Biochemist: How does a small helical binder cover exposed leucines and phenylalanines while also satisfying the lysines and arginines around them? That is the problem at this site on the RRM domain of human heterogeneous nuclear ribonucleoprotein L-like.

The target is: SVVMVSGLHQLKMNCSRVFNLFCLYGNIEKVKFMKTIPGTALVEMGDEYAVERAVTHLNNVKLFGKRLNVCVSKQ

The starting minibinder, of 79 residues, is: HESADTLKNLIQIIFRYAEMATKGKRKVRNLMRKLRKLDKKINAVAADKSLSDQQKDDKLVVIFDGIGAASREFARLIN

The predicted pose of the binder on its target:
């Protein structure tokens, strides 16, 4: 199950920090930044419950001057 | 300061999960002590009127790395 997060500060956020942001909500299989959409990453999580927890806790959170948009991805 | 509030909330989430943990009580206490120190650093950065919001975020990103290390350590404790 995959989460899409956008609004990530392009200089301050990287794969390690995205991992750190999401890891409380469940196992993380992969973190990948999208090259075509700046400040956007795909976070593959171990199950749909982890995805639901991540969206609930992180959507609309403000971090480093930007607001995160966190939603479920069917990818 | 919004980034400071976000980091403090992450610490609170870890504290909540730590209250649910039944194993490794000494290691959990040491972890909570580290997180309280980070919380104090967040407060000091947020309260520093000599820093711009950008300067605060620069300092907070370092603290964020510390919170991240604590999160990974906590995950190991709860199996």
């Amino acid at each position: 199950s995959v989460v899409m997060v956008s609004g990530l500060h392009q200089l301050k956020m990287n794969c390690s920090r995205v991992f750190n942001l999401f890891c409380l909500y469940g196992n993380i299989e992969k973190v990948k930044f999208m090259k075509t959409i700046p400040g956007t990453a795909l976070v593959e999580m171990g199950d749909e419950y982890a995805v639901e927890r991540a969206v609930t806790h992180l959507n609309n959170v403000k971090l480093f001057g930007k607001r995160l948009n966190v939603c479920v991805s069917k990818q | 300061h919004e980034s400071a509030d976000t980091l403090k909330n992450l610490i609170q989430i870890i504290f909540r999960y730590a209250e649910m943990a039944t194993k490794g009580k000494r290691k959990v206490r040491n972890l909570m002590r580290k997180l309280r120190k980070l919380d104090k650093k967040i407060n000091a950065v947020a309260a520093d009127k000599s820093l711009s919001d950008q300067q605060k975020d620069d300092k907070l990103v370092v603290i964020f790395d510390g919170i991240g290390a604590a999160s990974r350590e906590f995950a190991r404790l709860i199996n």

Structural biologist: It faces the site with helices 1 and 3. All structures and binding effects here are computed predictions, not measurements. Each candidate is made from the reference, the best design so far, and compared with it.

Biochemist: What does T6W do in the binder's helix 1?

Structural biologist: T6 rests against target V61 and L63 and hydrogen-bonds to the backbone of K62. With tryptophan, predicted affinity decreases. The ring keeps V61 and L63 and reaches target L21 and L58, but the hydrogen bond disappears. Extra hydrophobic contact apparently cannot make up for it.

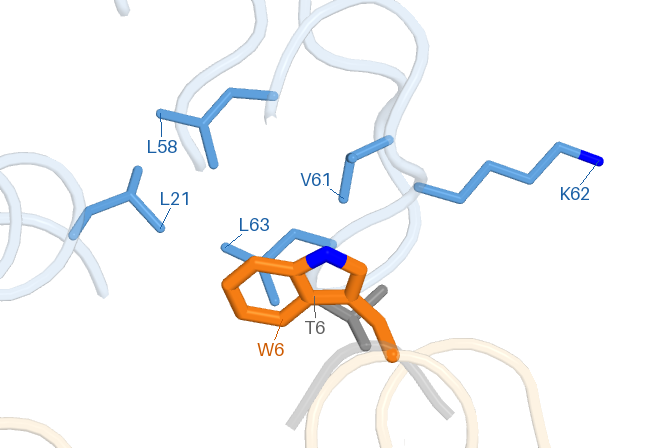
T6W is shown with the old side chain gray, the new one orange, and target L21, L58, V61, K62 and L63 blue. Here and below, any dashes link polar atoms that lie close in one sampled model; the text counts only contacts that most of the models share.

Biochemist: And I13T, further along that helix?

Structural biologist: I13 only grazes target L24, Y25 and H57. Predicted affinity stays about level. Threonine settles against L24, while binder T6 loses contact with target L63, so the small changes may cancel.

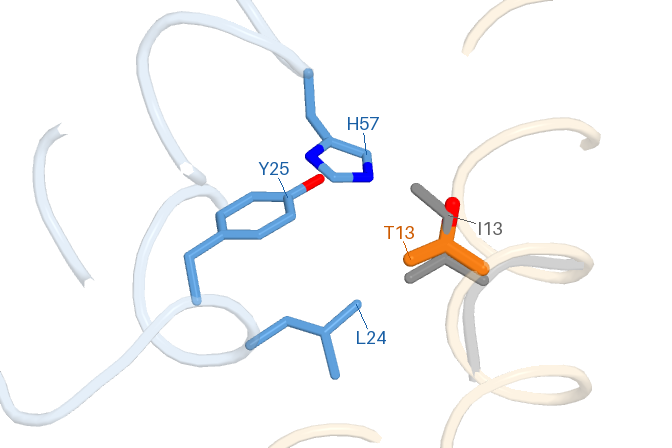
I13T is shown beside target L24, Y25 and H57.

Biochemist: What about S71V in helix 3?

Structural biologist: The serine lies against target L24. This candidate is expected to bind about as well as the reference. Valine touches target C23 as well as L24, but that added nonpolar contact seems to count for little.

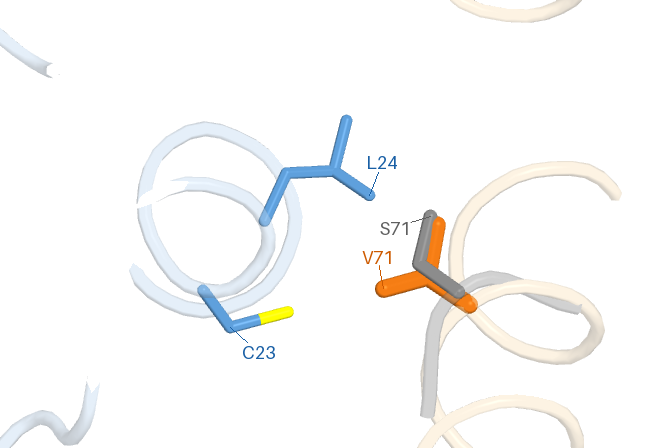
S71V appears with target C23 and L24.

Biochemist: Q54E puts an acid on helix 3. What follows?

Structural biologist: Q54 makes only glancing contact with target K12, and the replacement leaves predicted affinity essentially unchanged. Glutamate does form a salt bridge with K12. Perhaps the pairing only repays the cost of pulling both charges away from water.

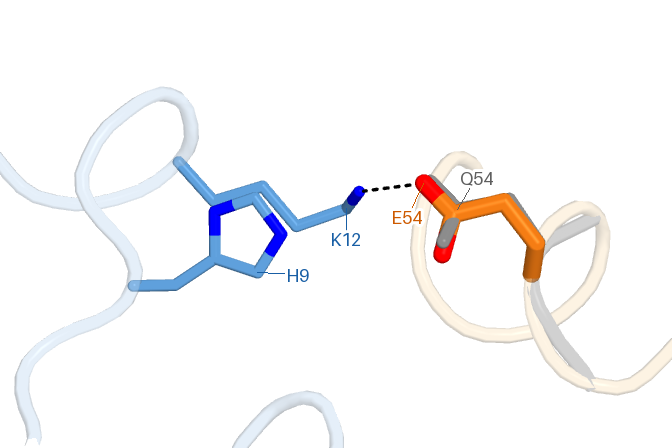
Q54E is drawn with target H9 and K12.

Biochemist: How does G68Y fare?

Structural biologist: This helix 3 glycine hardly reaches target N20. The tyrosine version is expected to be a weaker binder. Its ring lies on target F19 and N20, while binder R72 loses its contact with F19 and its hydrogen bond to N20. The ring probably displaces a more useful partner.

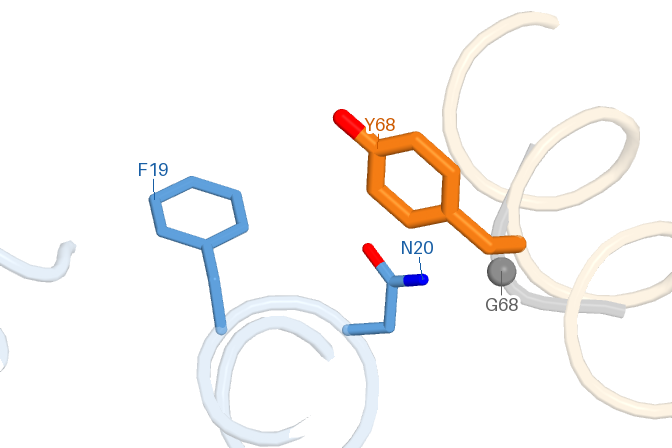
G68Y is shown near target F19 and N20.

Biochemist: What happens when D58N removes a charge?

Structural biologist: D58, on helix 3, forms a salt bridge with target K12. There is little change in predicted affinity. Asparagine hydrogen-bonds to K12 instead, although binder D57 stops resting against that lysine. A neutral polar link appears sufficient here.

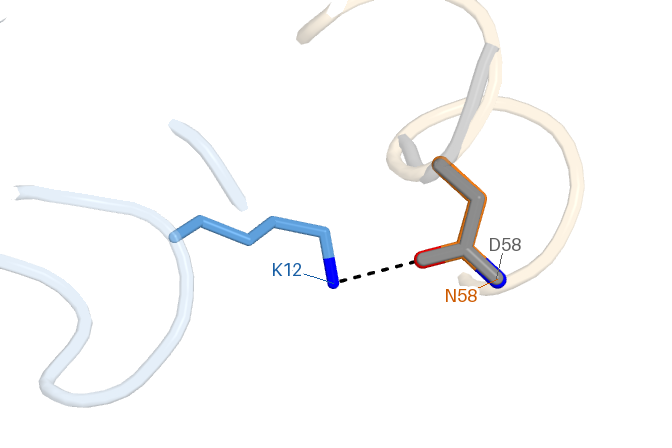
D58N appears beside target K12.

Biochemist: And D58Q at the same position?

Structural biologist: The reference still has the aspartate paired with target K12, and this time predicted affinity decreases. Glutamine scarcely meets K12, and binder D57 again loses its contact there, though binder I13 and F74 gain contacts with target H57 and L24, respectively. Since asparagine is tolerated, the likely trouble is that the longer amide misses the polar link.

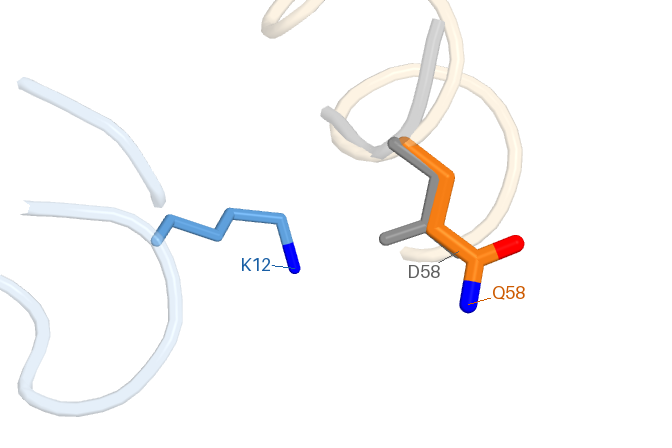
D58Q appears beside target K12.

Biochemist: What does R16M change?

Structural biologist: R16, in helix 1, has no consistent contact with the target. Predicted affinity holds roughly steady. Methionine brushes target H57, binder I13 meets H57 too, and binder F74 meets target L24. These additions seem too peripheral to matter.

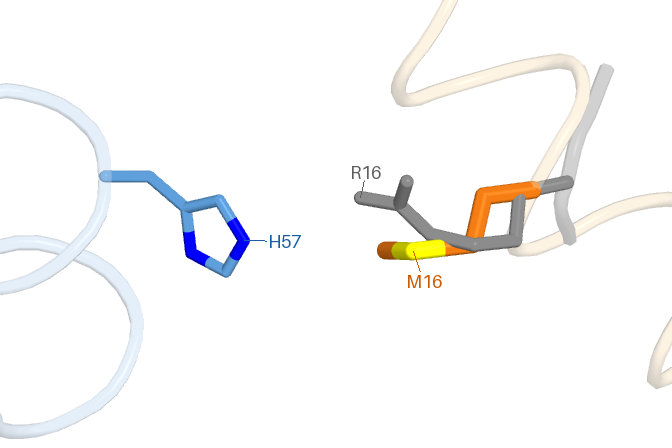
R16M is drawn with target H57.

Biochemist: Back at binder position 6, what about T6M?

Structural biologist: It replaces the threonine that touches target V61 and L63 and bonds to the K62 backbone. A weaker binder is expected. Methionine keeps both nonpolar contacts, and binder L10 gains target L24, but the hydrogen bond goes. As with tryptophan, this suggests that the target's backbone here prefers a polar partner.

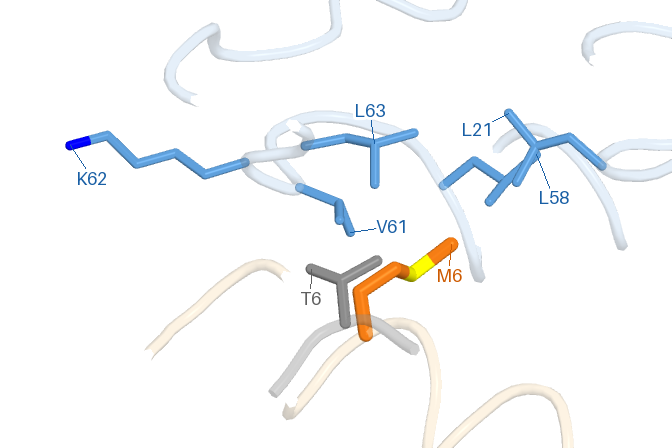
T6M is shown among target L21, L58, V61, K62 and L63.

Biochemist: And L60V in helix 3?

Structural biologist: L60 just skims the target's F64. Predicted affinity decreases sharply. Valine skims the same residue, so the contacts don't explain the loss. Leucine may support the binder's own fold, and a shorter, beta-branched residue generally suits a helix less well.

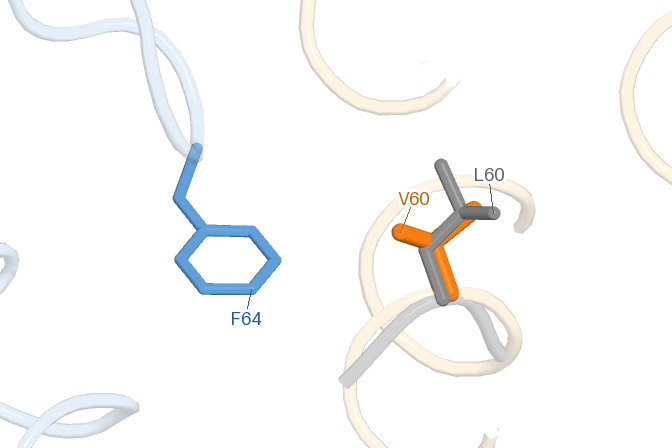
L60V appears with target F64.

Biochemist: The binder has its own F64. What does F64L do?

Structural biologist: That helix 3 ring sits against target M13, R17 and L21. The candidate is expected to be a weaker binder. Leucine retains M13 and touches the target's F64, but gives up R17 and L21. It probably cannot span the patch as the broad aromatic ring does.

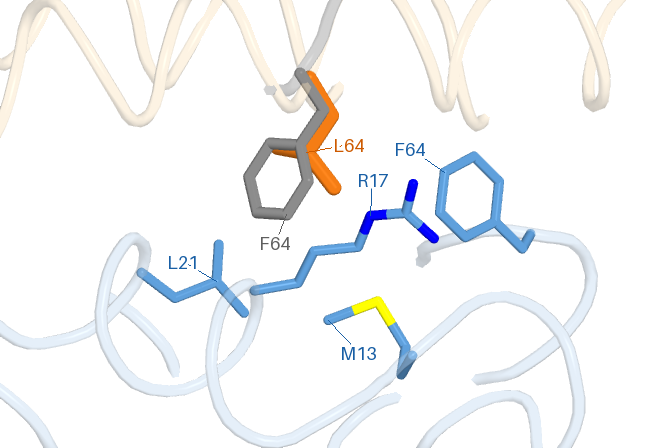
Binder F64L is shown with target M13, R17, L21 and F64.

Biochemist: What comes of L7D?

Structural biologist: L7, in helix 1, has only marginal contact with target L63. The decrease in predicted affinity is large. The candidate cannot be placed reliably on the target, so its contacts are unknown. A charge at this hydrophobic position may disrupt the helix or its packing within the binder.

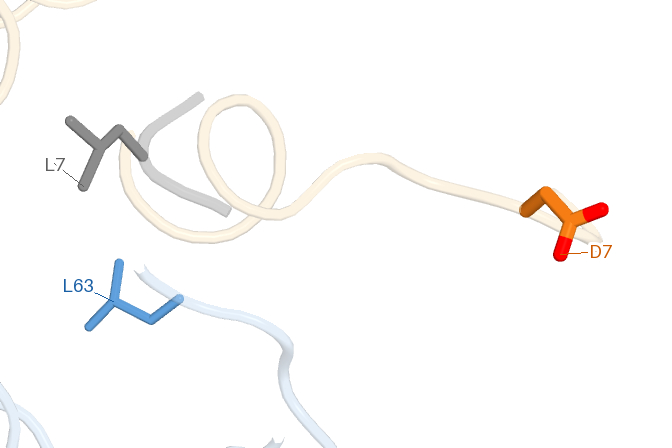
L7D, overlaid on the earlier design's pose, is shown with target L63.

Biochemist: How about lengthening an acid with D57E?

Structural biologist: D57, on helix 3, leans on target K12 and F64. Predicted affinity increases, and this candidate becomes the reference. Glutamate forms a salt bridge with K12, plausibly thanks to its longer reach. Helix 1 changes its contacts too: binder Y17 meets target Y25 and R53 and hydrogen-bonds to the L24 backbone. Meanwhile binder E2 and T6 lose packing against target K62 and V61, respectively, and binder S3 loses its bond to the target's F64 backbone. The benefit may therefore reflect this wider rearrangement as well as the ion pair.

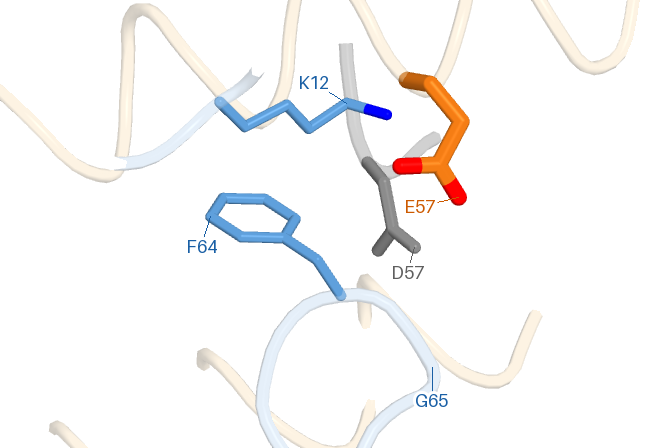
D57E is drawn with target K12, F64 and G65.

Biochemist: With E57 carried forward, what does D65M do?

Structural biologist: D65, on helix 3, makes a salt bridge with target R17. This candidate is expected to be a much weaker binder. Methionine lies along R17 but cannot balance its charge. Binder E57 also loses its bridge to target K12, and binder Y17 its links to target R53 and the L24 backbone, while binder S3 and T6 regain some earlier contacts. The pairing with R17 probably helps hold the whole arrangement in place.

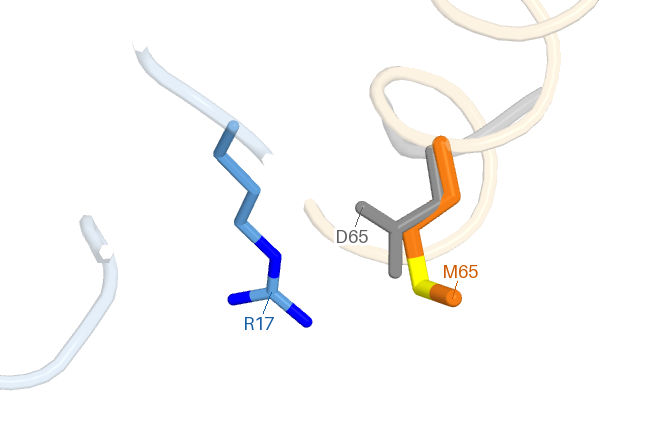
D65M appears beside target R17.

Biochemist: What about T6E?

Structural biologist: In the current reference, T6 simply rests against target K62. Glutamate is expected to give a stronger binder, and it joins E57 in the new reference. It touches target K62 and L63 and hydrogen-bonds to the backbone of target F64 and G65. Binder E57 adds packing against target K12, though binder Y17 loses its backbone bond to target L24. The carboxylate likely gives this loop the polar partner that tryptophan and methionine do not, although those replacements were made without E57.

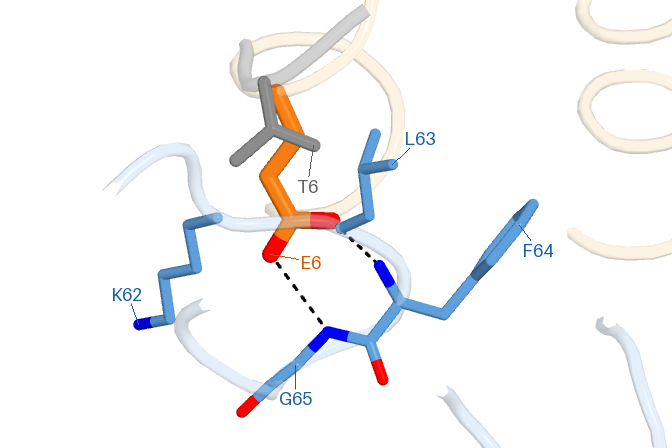
T6E is shown with target K62, L63, F64 and G65.

Biochemist: And S71A on that reference?

Structural biologist: S71 still lies against target L24. Predicted affinity is much the same, so the serine stays. Alanine keeps the L24 contact, while binder R72 loses packing against target N20. Together with valine, this suggests that the hydroxyl is dispensable.

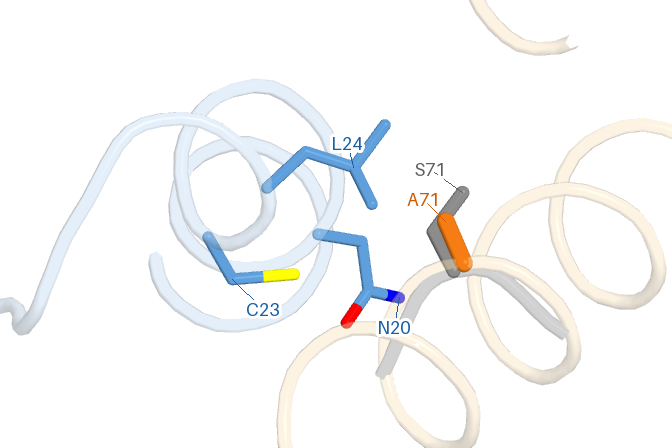
S71A is drawn with target N20, C23 and L24.

Biochemist: Which design comes out best overall?

Structural biologist: The one carrying D57E and T6E. It is expected to be a much stronger binder than the starting design, and its interface is modelled with confidence.

Its sequence is: HESADELKNLIQIIFRYAEMATKGKRKVRNLMRKLRKLDKKINAVAADKSLSDQQKEDKLVVIFDGIGAASREFARLIN

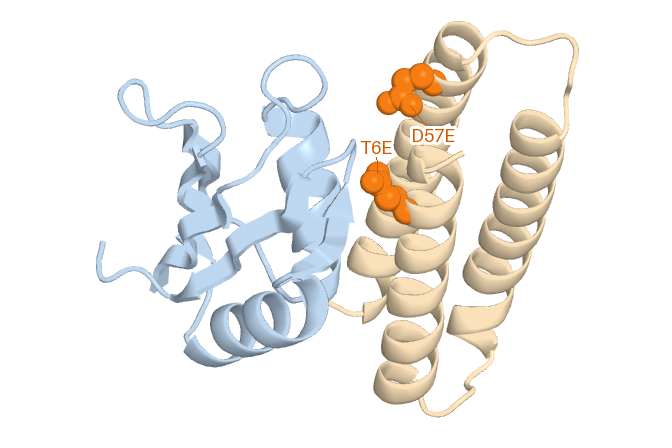
The final complex is shown with the target pale blue, the binder pale orange, and the T6E and D57E side chains as orange spheres.

Biochemist: So what does this target want from a binder?

Structural biologist: The predictions favor a hydrophobic center bordered by well-placed acids. At the center, binder position 64 prefers phenylalanine to leucine, covering target M13, R17, L21, L63 and F64. Binder L10, I14, Y17, V61 and F74 add packing, though no replacement probes them directly.

Around that center, the favored binder residues are glutamate at 6 for the backbone of target F64 and G65, glutamate at 57 for target K12, and aspartate at 65 for target R17. Binder position 58 accepts a short polar partner for K12, either aspartate or asparagine, and position 71 accepts serine, alanine or valine.

The predictions argue against large hydrophobic residues at binder position 6, methionine at 65, and a bulky ring at 68, where binder R72 seems to need room. They also favor keeping binder L7 and L60, despite how little these touch the target. An added contact or salt bridge is not enough in itself: what appears to count is a side chain whose length and chemistry fit its partner.